Scientist: The target is a DUF3892 domain-containing protein from Pseudomonas: MSFLIYRTKIDSASGNIVAVRTCAKGGNEWFWVETGFIVQLIKQGVVFNTFREIGKDNWKIGAQVEIYDEKFLRTVANGTEKDNLESLPSDKV

The starting antibody Fv is: VH: QVQLQQSGPRLVRPSQTLSLTCAISGDSTSDSVYYLSWIRQSPSRGLEWLGRTLSHFPGDDDYAVSVKSRITVNPDTSRNQFTLQLNSVTPEDTALYYCARSILTPDHDGNPFDYWGQGTLVTVSS VL: QSALTQPASVSGSPGQSITISCTGTSSDVERYNFISWYQQHPDKAPKVLLYENTKRASGVSSRFSGSKSGNTASLTISGLQAEDQADYHCSSHLFGGYVVFGGGTKLTVL

In silico complex, binder last:
């Protein structure tokens, strides 16, 4: 019951993540899902991790995503790696 | 530069468990995520995908319906290898067994098996 | 119950083009979303030629091409050469990670 996030949509005015591109770990169908629904799933115990390219066709499962301030997404801080949500490819809207 | 090297017995008696090992080398990072599949080949059935597991993460394994009740594929990341266990074998399980890798990428269905082991011919006979 | 059907054998002469078909049943559309093709010489493991219906794997000659129409995928080999004599397998990569192979086709170059 874990999901991967490899891409984000960011609202240009606020800088907030408004949607993520996500799939179940081991799945092959990816969806854009609004942040508000991701927050509800995390509150229900669903685990999300970042998923980022570290070389051509070479991907790594990164940091766990958590909720902050009741409604926003961030990655669990580890201080030494750039596996954060902010490091993922993003689309500005 | 990825290589898959297989090992295991070549003769198994009916009703016993077939166990094979696939060791992976040439991967310079332990962070890489990929699937390891087991595929077998016989003159009567051709190539038959049996199941897969994800590297480095215990997770949902996928198994072919035809063997789902008898098969387990286990990762051993400490030894950079994977095992196949097939229980209660019959002569119909006689085949050339391969391990094969496929990479995991986002928004991309059907990544091919890009590296294969050398094959292990297993005979099931009394 | 659904399987990918390939002709058991095909043959051609050097320089000709040949096509190998891979057909699924009409009742299982998801089995044909993405087709891969593998070449297998005697006593060797299969080697990927094409994936995602038409994309060539790294290092594969442009003489190999793929297409898909309805429930049938095709591998075409142009400019046939003696070294193309091998077995050819198609596979379908299904939703949920399940994989099905065709029965294989023996290509003879005369």
């Amino acid at each position: 019951m874990s999901f991967l996030i490899y891409r984000t949509k960011i609202d240009s005015a606020s800088g907030n993540i408004v949607a993520v591109r996500t799939c179940a770990k081991g799945g092959n169908e990816w969806f854009w899902v609004e942040t508000g629904f991701i927050v509800q799933l995390i509150k229900q115990g669903v685990v999300f991790n970042t998923f980022r390219e570290i070389g051509k066709d070479n991907w790594k499962i990164g940091a766990q995503v958590e909720i902050y301030d009741e409604k926003f997404l961030r990655t669990v801080a580890n201080g030494t790696e750039k596996d954060n949500l902010e490091s993922l490819p993003s689309d500005k809207v | 530069q990825v290589q898959l090297q297989q090992s295991g017995p070549r003769l198994v008696r009916p009703s016993q468990t077939l166990s094979l090992t696939c060791a992976i080398s040439g991967d310079s990072t332990s962070d890489s995520v990929y699937y390891l599949s087991w595929i077998r080949q016989s003159p009567s059935r051709g190539l038959e995908w049996l199941g897969r597991t994800l590297s480095h993460f215990p997770g949902d394994d996928d198994y072919a319906v035809s063997v789902k009740s008898r098969i387990t594929v286990n990762p051993d990341t400490s030894r950079n290898q994977f095992t196949l266990q097939l229980n209660s074998v019959t002569p119909e399980d006689t085949a050339l067994y391969y391990c094969a890798r496929s990479i995991l990428t986002p928004d991309h269905d059907g990544n091919p098996f890009d590296y294969w082991g050398q094959g292990t011919l297993v005979t099931v006979s009394s | 119950q659904s399987a990918l059907t390939q002709p058991a054998s095909v043959s051609g002469s050097p320089g000709q083009s040949i096509t190998i078909s891979c057909t699924g049943t009409s009742s299982d559309v998801e089995r044909y979303n993405f087709i891969s093709w593998y070449q297998q010489h005697p006593d060797k493991a299969p080697k990927v030629l094409l994936y995602e219906n038409t994309k060539r794997a790294s290092g594969v000659s442009s003489r190999f091409s793929g297409s898909k129409s309805g429930n049938t995928a095709s591998l075409t080999i142009s400019g046939l050469q003696a070294e193309d004599q091998a077995d050819y397998h198609c596979s379908s990569h299904l939703f949920g990670g399940y994989v099905v192979f065709g029965g294989g086709t023996k290509l003879t170059v005369l």

Where do they meet?

Colleague: The site spans target strands carrying Tyr6, Arg21, Phe51 and Asn58 to Ile61, plus loop residues Lys25 to Trp30 and Asp57. Target residues have no prefix; H: and L: mark the antibody's heavy and light chains, each numbered sequentially. All structures and binding changes here are predictions, not measurements.

Scientist: H:Thr105 rests on Trp59, and H:Pro106 on Tyr6, Trp30, Phe51 and Trp59. What is the expected effect of H:threonine 105 to glycine with H:proline 106 to valine, in CDR-H3?

Colleague: They are expected to diminish binding. No reliable pose emerges, so contacts cannot explain why.

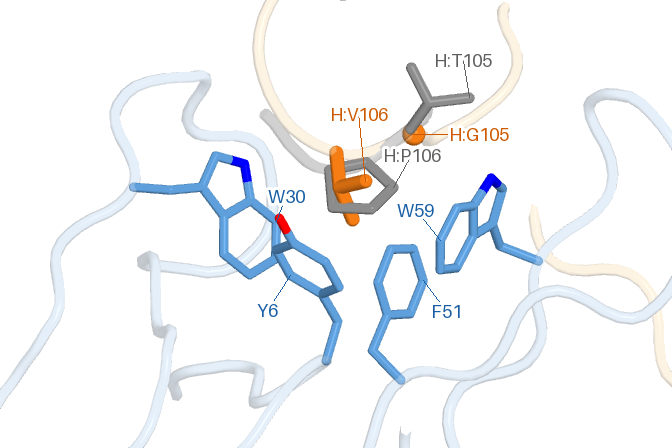
H:threonine 105 to glycine and H:proline 106 to valine (old gray, new orange), with target Tyr6, Trp30, Phe51 and Trp59 (blue). Here and below, any dashes link polar atoms that lie close in one sampled model; only those that persist from model to model count as bonds in the text.

Scientist: Does that same valine with H:threonine 105 to glutamine improve or worsen binding?

Colleague: It worsens predicted binding, again without a dependable pose. Both mutants lose proline, whose ring may stiffen the loop.

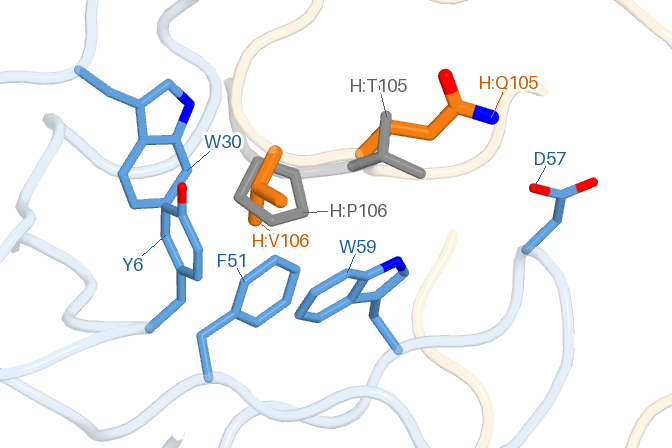
H:threonine 105 to glutamine and H:proline 106 to valine, with Tyr6, Trp30, Phe51 and Trp59.

Scientist: H:Val33 touches Ile61 and pairs backbones with Trp59; H:Ile103 touches Asp57; H:Asp107 contacts Trp30, hydrogen-bonds to Tyr6 and salt-bridges Arg21. H:valine 33 to tyrosine, H:isoleucine 103 to valine, H:proline 106 to leucine and H:aspartate 107 to leucine: good idea or bad?

Colleague: Bad idea; computed binding drops. The geometry is uncertain, though leucine cannot supply aspartate's polar bonds.

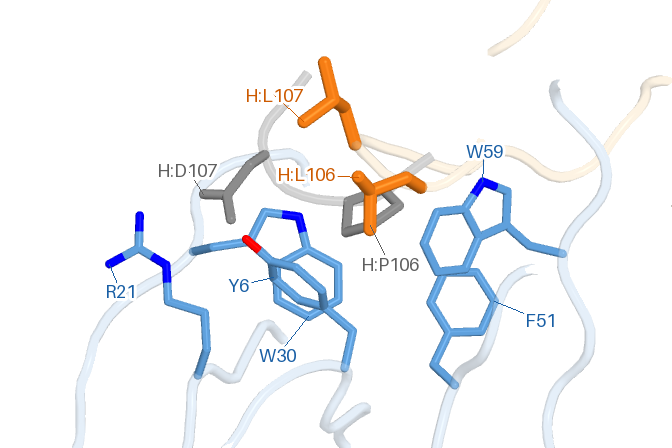
H:proline 106 to leucine and H:aspartate 107 to leucine, with Tyr6, Arg21, Trp30 and Trp59.

Scientist: H:Asp31, in CDR-H1, salt-bridges Lys60. What should H:aspartate 31 to glutamine do?

Colleague: Little change is expected, so the starting design remains the current lead. Glutamine only grazes Ile54 and Lys60, and H:Tyr35 loses its hydrogen bond to Gly26. Both lost bonds seem dispensable.

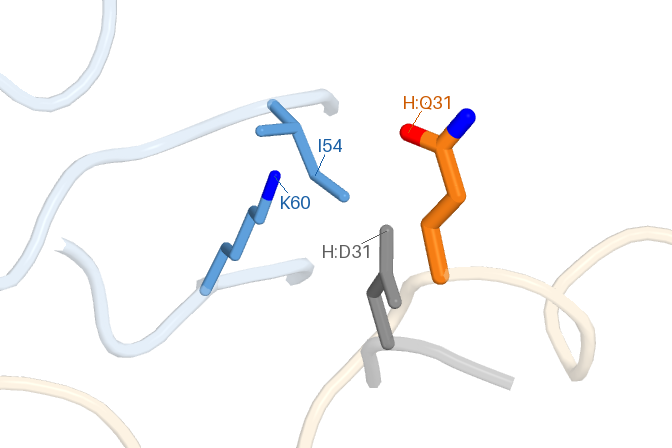
H:aspartate 31 to glutamine, with Ile54 and Lys60.

Scientist: H:Ser32 hydrogen-bonds to Asn58. Does H:serine 32 to arginine, with H:threonine 105 to glutamate beside Trp59, help or hurt?

Colleague: It hurts predicted binding. With no trustworthy pose, neither new charge can be singled out.

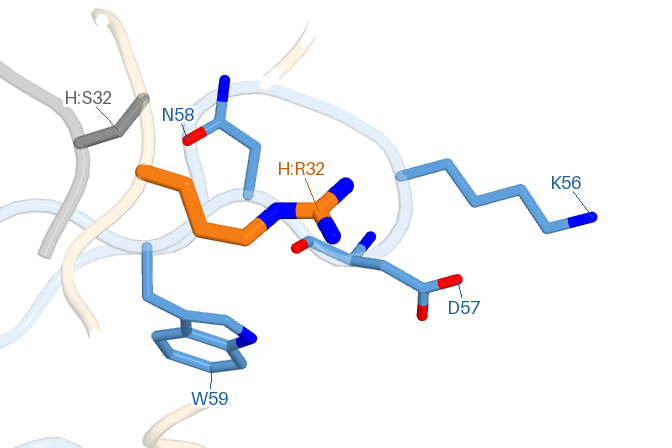
H:serine 32 to arginine, with Asp57, Asn58 and Trp59.

Scientist: H:valine 33 to isoleucine by Ile61, and H:proline 106 to tryptophan among the aromatics: good move or bad?

Colleague: Bad; modelled binding falls. The placement is unresolved, but tryptophan may be too bulky for proline's niche.

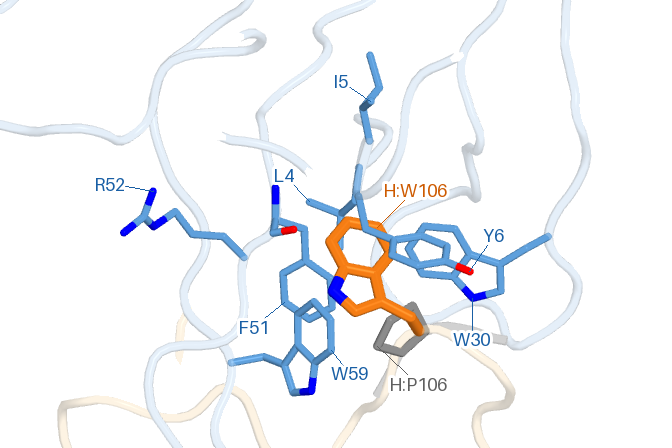
H:proline 106 to tryptophan, overlaid on the earlier design's pose, with Tyr6, Trp30, Phe51 and Trp59.

Scientist: H:Thr29 grazes Asn58, while H:Asp31 meets Lys60, H:Phe57 meets Ile61 and H:Asp109 meets Asn28. What do you expect from H:threonine 29 to phenylalanine, H:aspartate 31 to glycine, H:phenylalanine 57 to leucine and H:aspartate 109 to phenylalanine?

Colleague: Weaker binding is expected. This mutant has no clear pose, leaving the cause open.

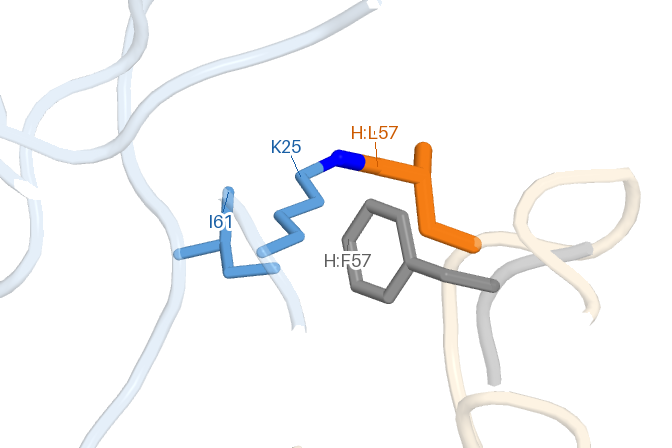
H:phenylalanine 57 to leucine, with Lys25 and Ile61.

Scientist: In CDR-L3, L:Leu94 brushes Asn28 and L:Phe95 lies against Glu29. Is binding better or worse with L:leucine 94 to aspartate, L:phenylalanine 95 to asparagine, H:serine 32 to methionine and H:proline 106 to lysine?

Colleague: It is predicted to be worse. The contacts are uncertain, though charged lysine seems ill suited to proline's snug site.

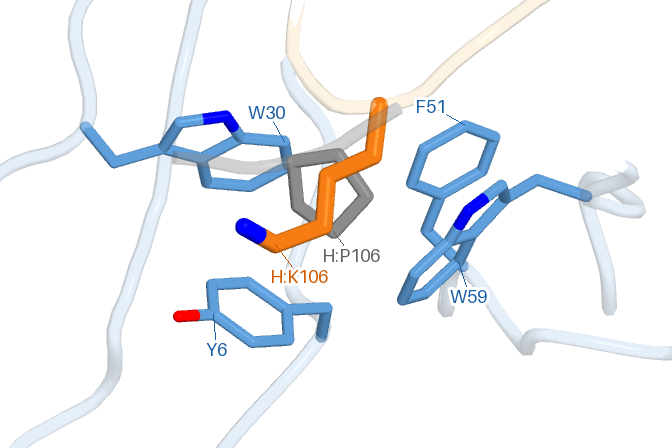
H:proline 106 to lysine, with Tyr6, Trp30, Phe51 and Trp59.

Scientist: H:Leu104 leans on Phe51. H:leucine 104 to arginine: good idea or bad?

Colleague: Good idea; predicted affinity rises, and this becomes the current lead. Arginine keeps Phe51, touches Lys25 and hydrogen-bonds to the backbone of Ala24, Lys25 and Gly27. Its long stem probably preserves packing while its tip reaches carbonyls, outweighing H:Tyr35's lost contacts with Gly26.

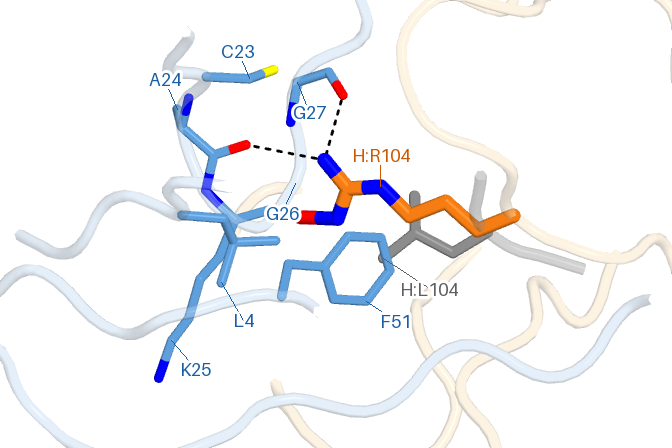
H:leucine 104 to arginine, with Ala24, Lys25, Gly27 and Phe51.

Scientist: What is expected from H:isoleucine 103 to leucine, beside Asp57, with H:aspartate 107 to serine, at the Tyr6 and Arg21 contact?

Colleague: Binding is expected to fall sharply. No pose is dependable, but serine cannot form the Arg21 salt bridge, a plausible cost.

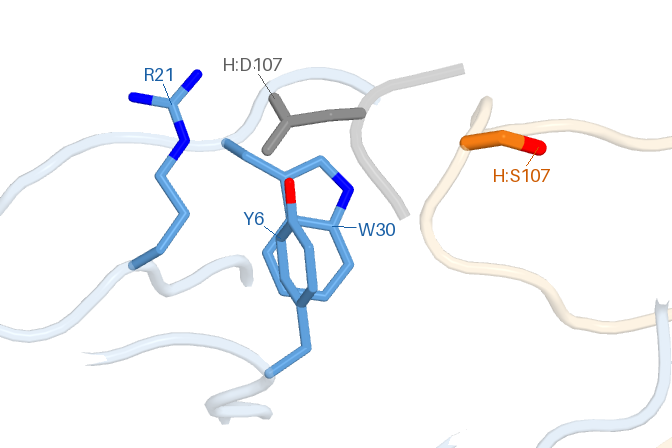
H:aspartate 107 to serine, with Tyr6, Arg21 and Trp30.

Scientist: H:Val33 now contacts Phe51 and Trp59 through Ile61, H:Tyr35 hydrogen-bonds to Asn28, and H:Asp60 skims Gly26. Do H:valine 33 to methionine, H:tyrosine 35 to asparagine, H:aspartate 60 to histidine and H:aspartate 107 to valine improve or worsen binding?

Colleague: They greatly worsen predicted binding, with no settled pose. Losing H:Asp107 is again a suspect, though not isolated.

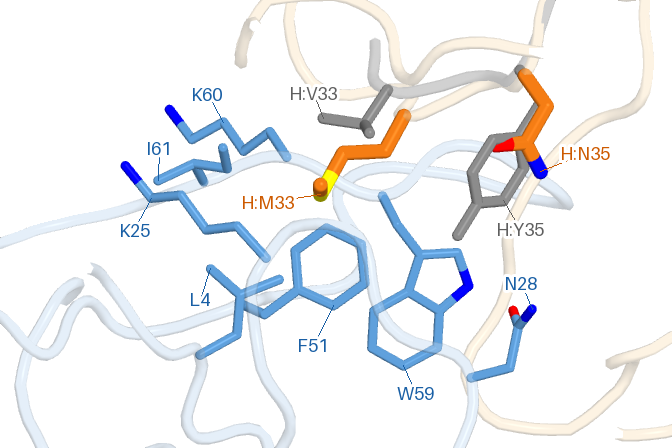
H:valine 33 to methionine and H:tyrosine 35 to asparagine, overlaid on the earlier design's pose, with Asn28, Phe51, Trp59 and Ile61.

Scientist: H:threonine 105 to isoleucine alone, at the Trp59 contact: good or bad?

Colleague: Neither, really. Computed binding holds about steady, and the current lead stays. Isoleucine trades Trp59 for Asp57, apparently an even exchange.

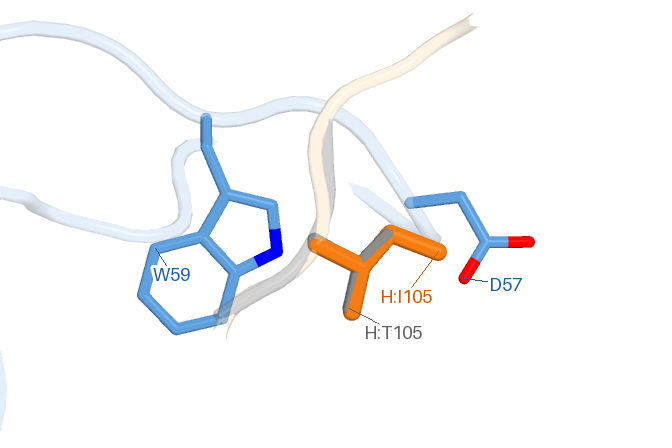
H:threonine 105 to isoleucine, with Asp57 and Trp59.

Scientist: L:Gly97 just reaches Asn28. What effect should L:glycine 97 to leucine have?

Colleague: It is expected to diminish binding. Leucine also only brushes Asn28, so contacts don't explain the loss; perhaps the loop needs glycine's backbone freedom.

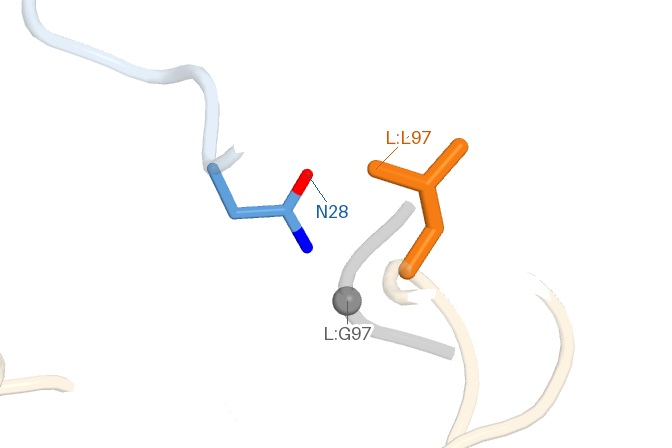
L:glycine 97 to leucine, with Asn28.

Scientist: H:Asp31 now touches Lys60 without a salt bridge, and H:Tyr35 bonds to Asn28. Do H:aspartate 31 to glutamate and H:tyrosine 35 to phenylalanine improve or worsen binding?

Colleague: They improve predicted binding, and both are kept. H:Glu31 salt-bridges Lys60, probably through its longer reach, and H:Phe35, lacking the hydroxyl, settles on Gly26. In CDR-H2, H:Arg52 regains a hydrogen bond to Gly26's backbone, and H:Leu54 regains Lys25. Either mutation could be responsible.

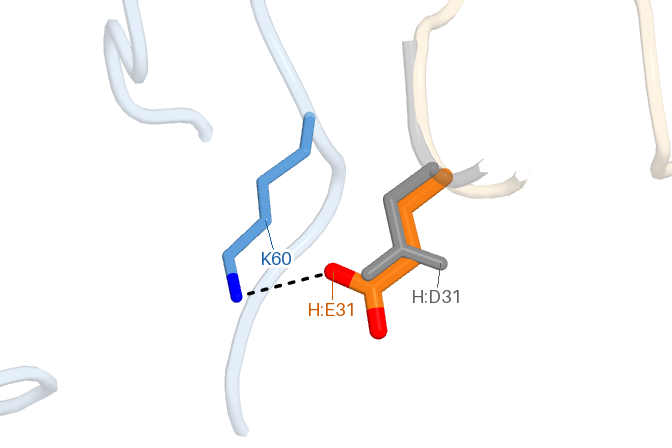
H:aspartate 31 to glutamate, with Lys60.

Scientist: H:Thr29 skims Ile54 and Asn58, and H:Ile103 rests on Asp57. H:threonine 29 to asparagine with H:isoleucine 103 to leucine: good idea or bad?

Colleague: Good idea; modelled affinity rises, and both join the current lead. H:Asn29 meets Ile54, H:Leu103 keeps Asp57 and H:Thr105 gains it, while H:Val33 loses its packing against Trp59. The overall fit may be closer. Leucine's acceptance here also suggests that losing H:Asp107 caused the serine mutant's drop.

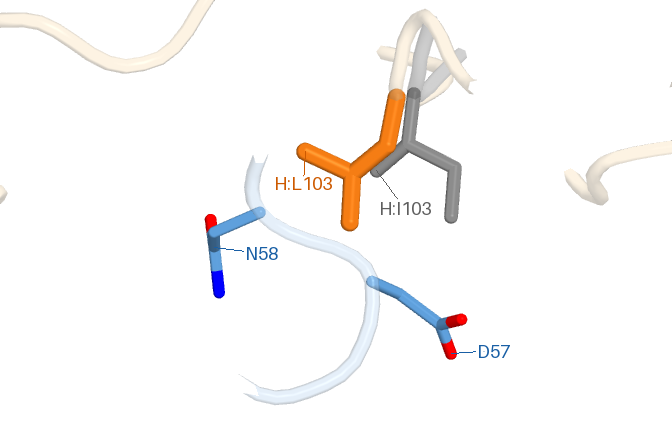
H:isoleucine 103 to leucine, with Asp57 and Asn58.

Scientist: What is expected from H:proline 106 to tyrosine, in the aromatic cluster, with L:phenylalanine 95 to lysine, against Glu29?

Colleague: Much weaker binding is expected, and no credible pose appears. Even an aromatic ring may not substitute for proline's shape, though the lysine could contribute.

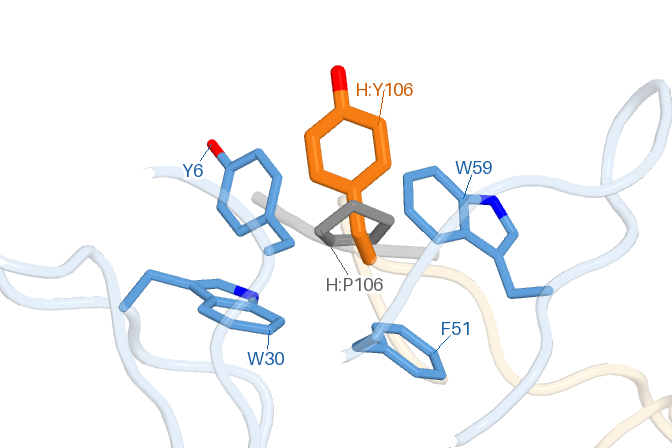
H:proline 106 to tyrosine, with Tyr6, Trp30, Phe51 and Trp59.

Scientist: H:Thr105 touches Asp57 and Trp59, while H:Asp60, H:His108 and L:Leu94 lack stable contacts. Do H:aspartate 60 to tyrosine, H:threonine 105 to isoleucine, H:histidine 108 to arginine and L:leucine 94 to serine help or hurt?

Colleague: They help predicted binding, and all are kept. H:Tyr60 lies against Lys25 and Gly26, H:Ile105 retains only Asp57, H:Arg108 grazes Asn28, and L:Ser94's backbone hydrogen-bonds to Asn28. Isoleucine alone looks neutral in the earlier mutant, so broader coverage of the target loop is the likelier reason.

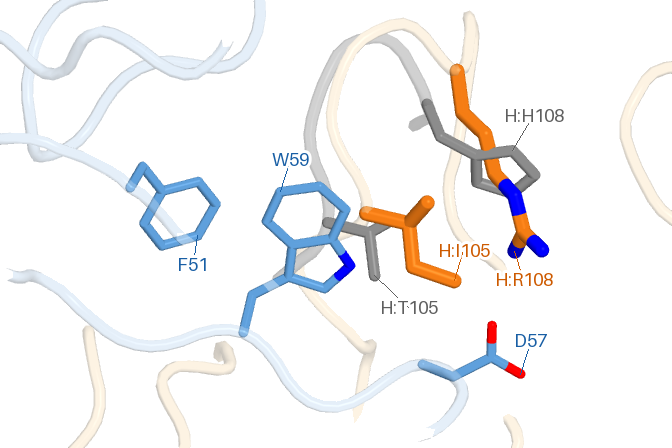
H:threonine 105 to isoleucine and H:histidine 108 to arginine, with Phe51, Asp57 and Trp59.

Scientist: Which design is best overall?

Colleague: That mutant, predicted to bind far better than the start, with a confidently modelled interface: VH: QVQLQQSGPRLVRPSQTLSLTCAISGDSNSESVYFLSWIRQSPSRGLEWLGRTLSHFPGYDDYAVSVKSRITVNPDTSRNQFTLQLNSVTPEDTALYYCARSLRIPDRDGNPFDYWGQGTLVTVSS VL: QSALTQPASVSGSPGQSITISCTGTSSDVERYNFISWYQQHPDKAPKVLLYENTKRASGVSSRFSGSKSGNTASLTISGLQAEDQADYHCSSHSFGGYVVFGGGTKLTVL

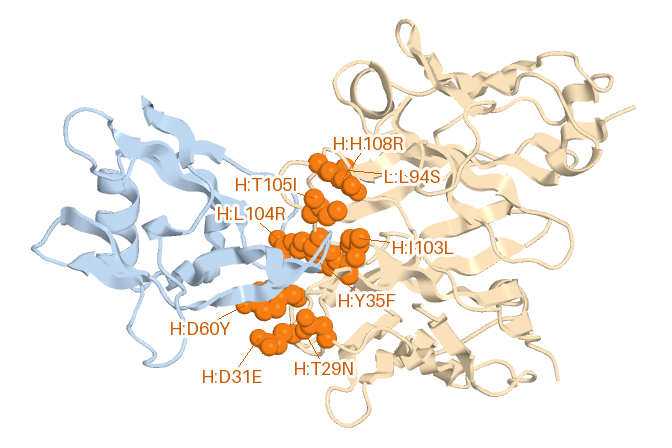
The final complex, with the target pale blue, the antibody pale orange and mutated side chains as orange spheres.

Scientist: What does this target want from a binder?

Colleague: The predictions favor compact H:Pro106 against Tyr6, Trp30, Phe51 and Trp59, acidic H:Asp107 facing Tyr6 and Arg21, and a long hydrogen-bond donor, H:Arg104, reaching the backbone around Lys25. Only that arginine's benefit is shown in isolation.

Around this core, they favor H:Val33 pairing backbones with Trp59, acidic H:Glu31 by Lys60, aliphatic H:Leu103 by Asp57, and aromatics at H:35, H:57, H:60 and L:95 along the Lys25 to Glu29 loop. They argue against bulk at L:97 and against replacing H:Pro106 or H:Asp107: every mutant lacking either fares worse, although each carries other mutations too.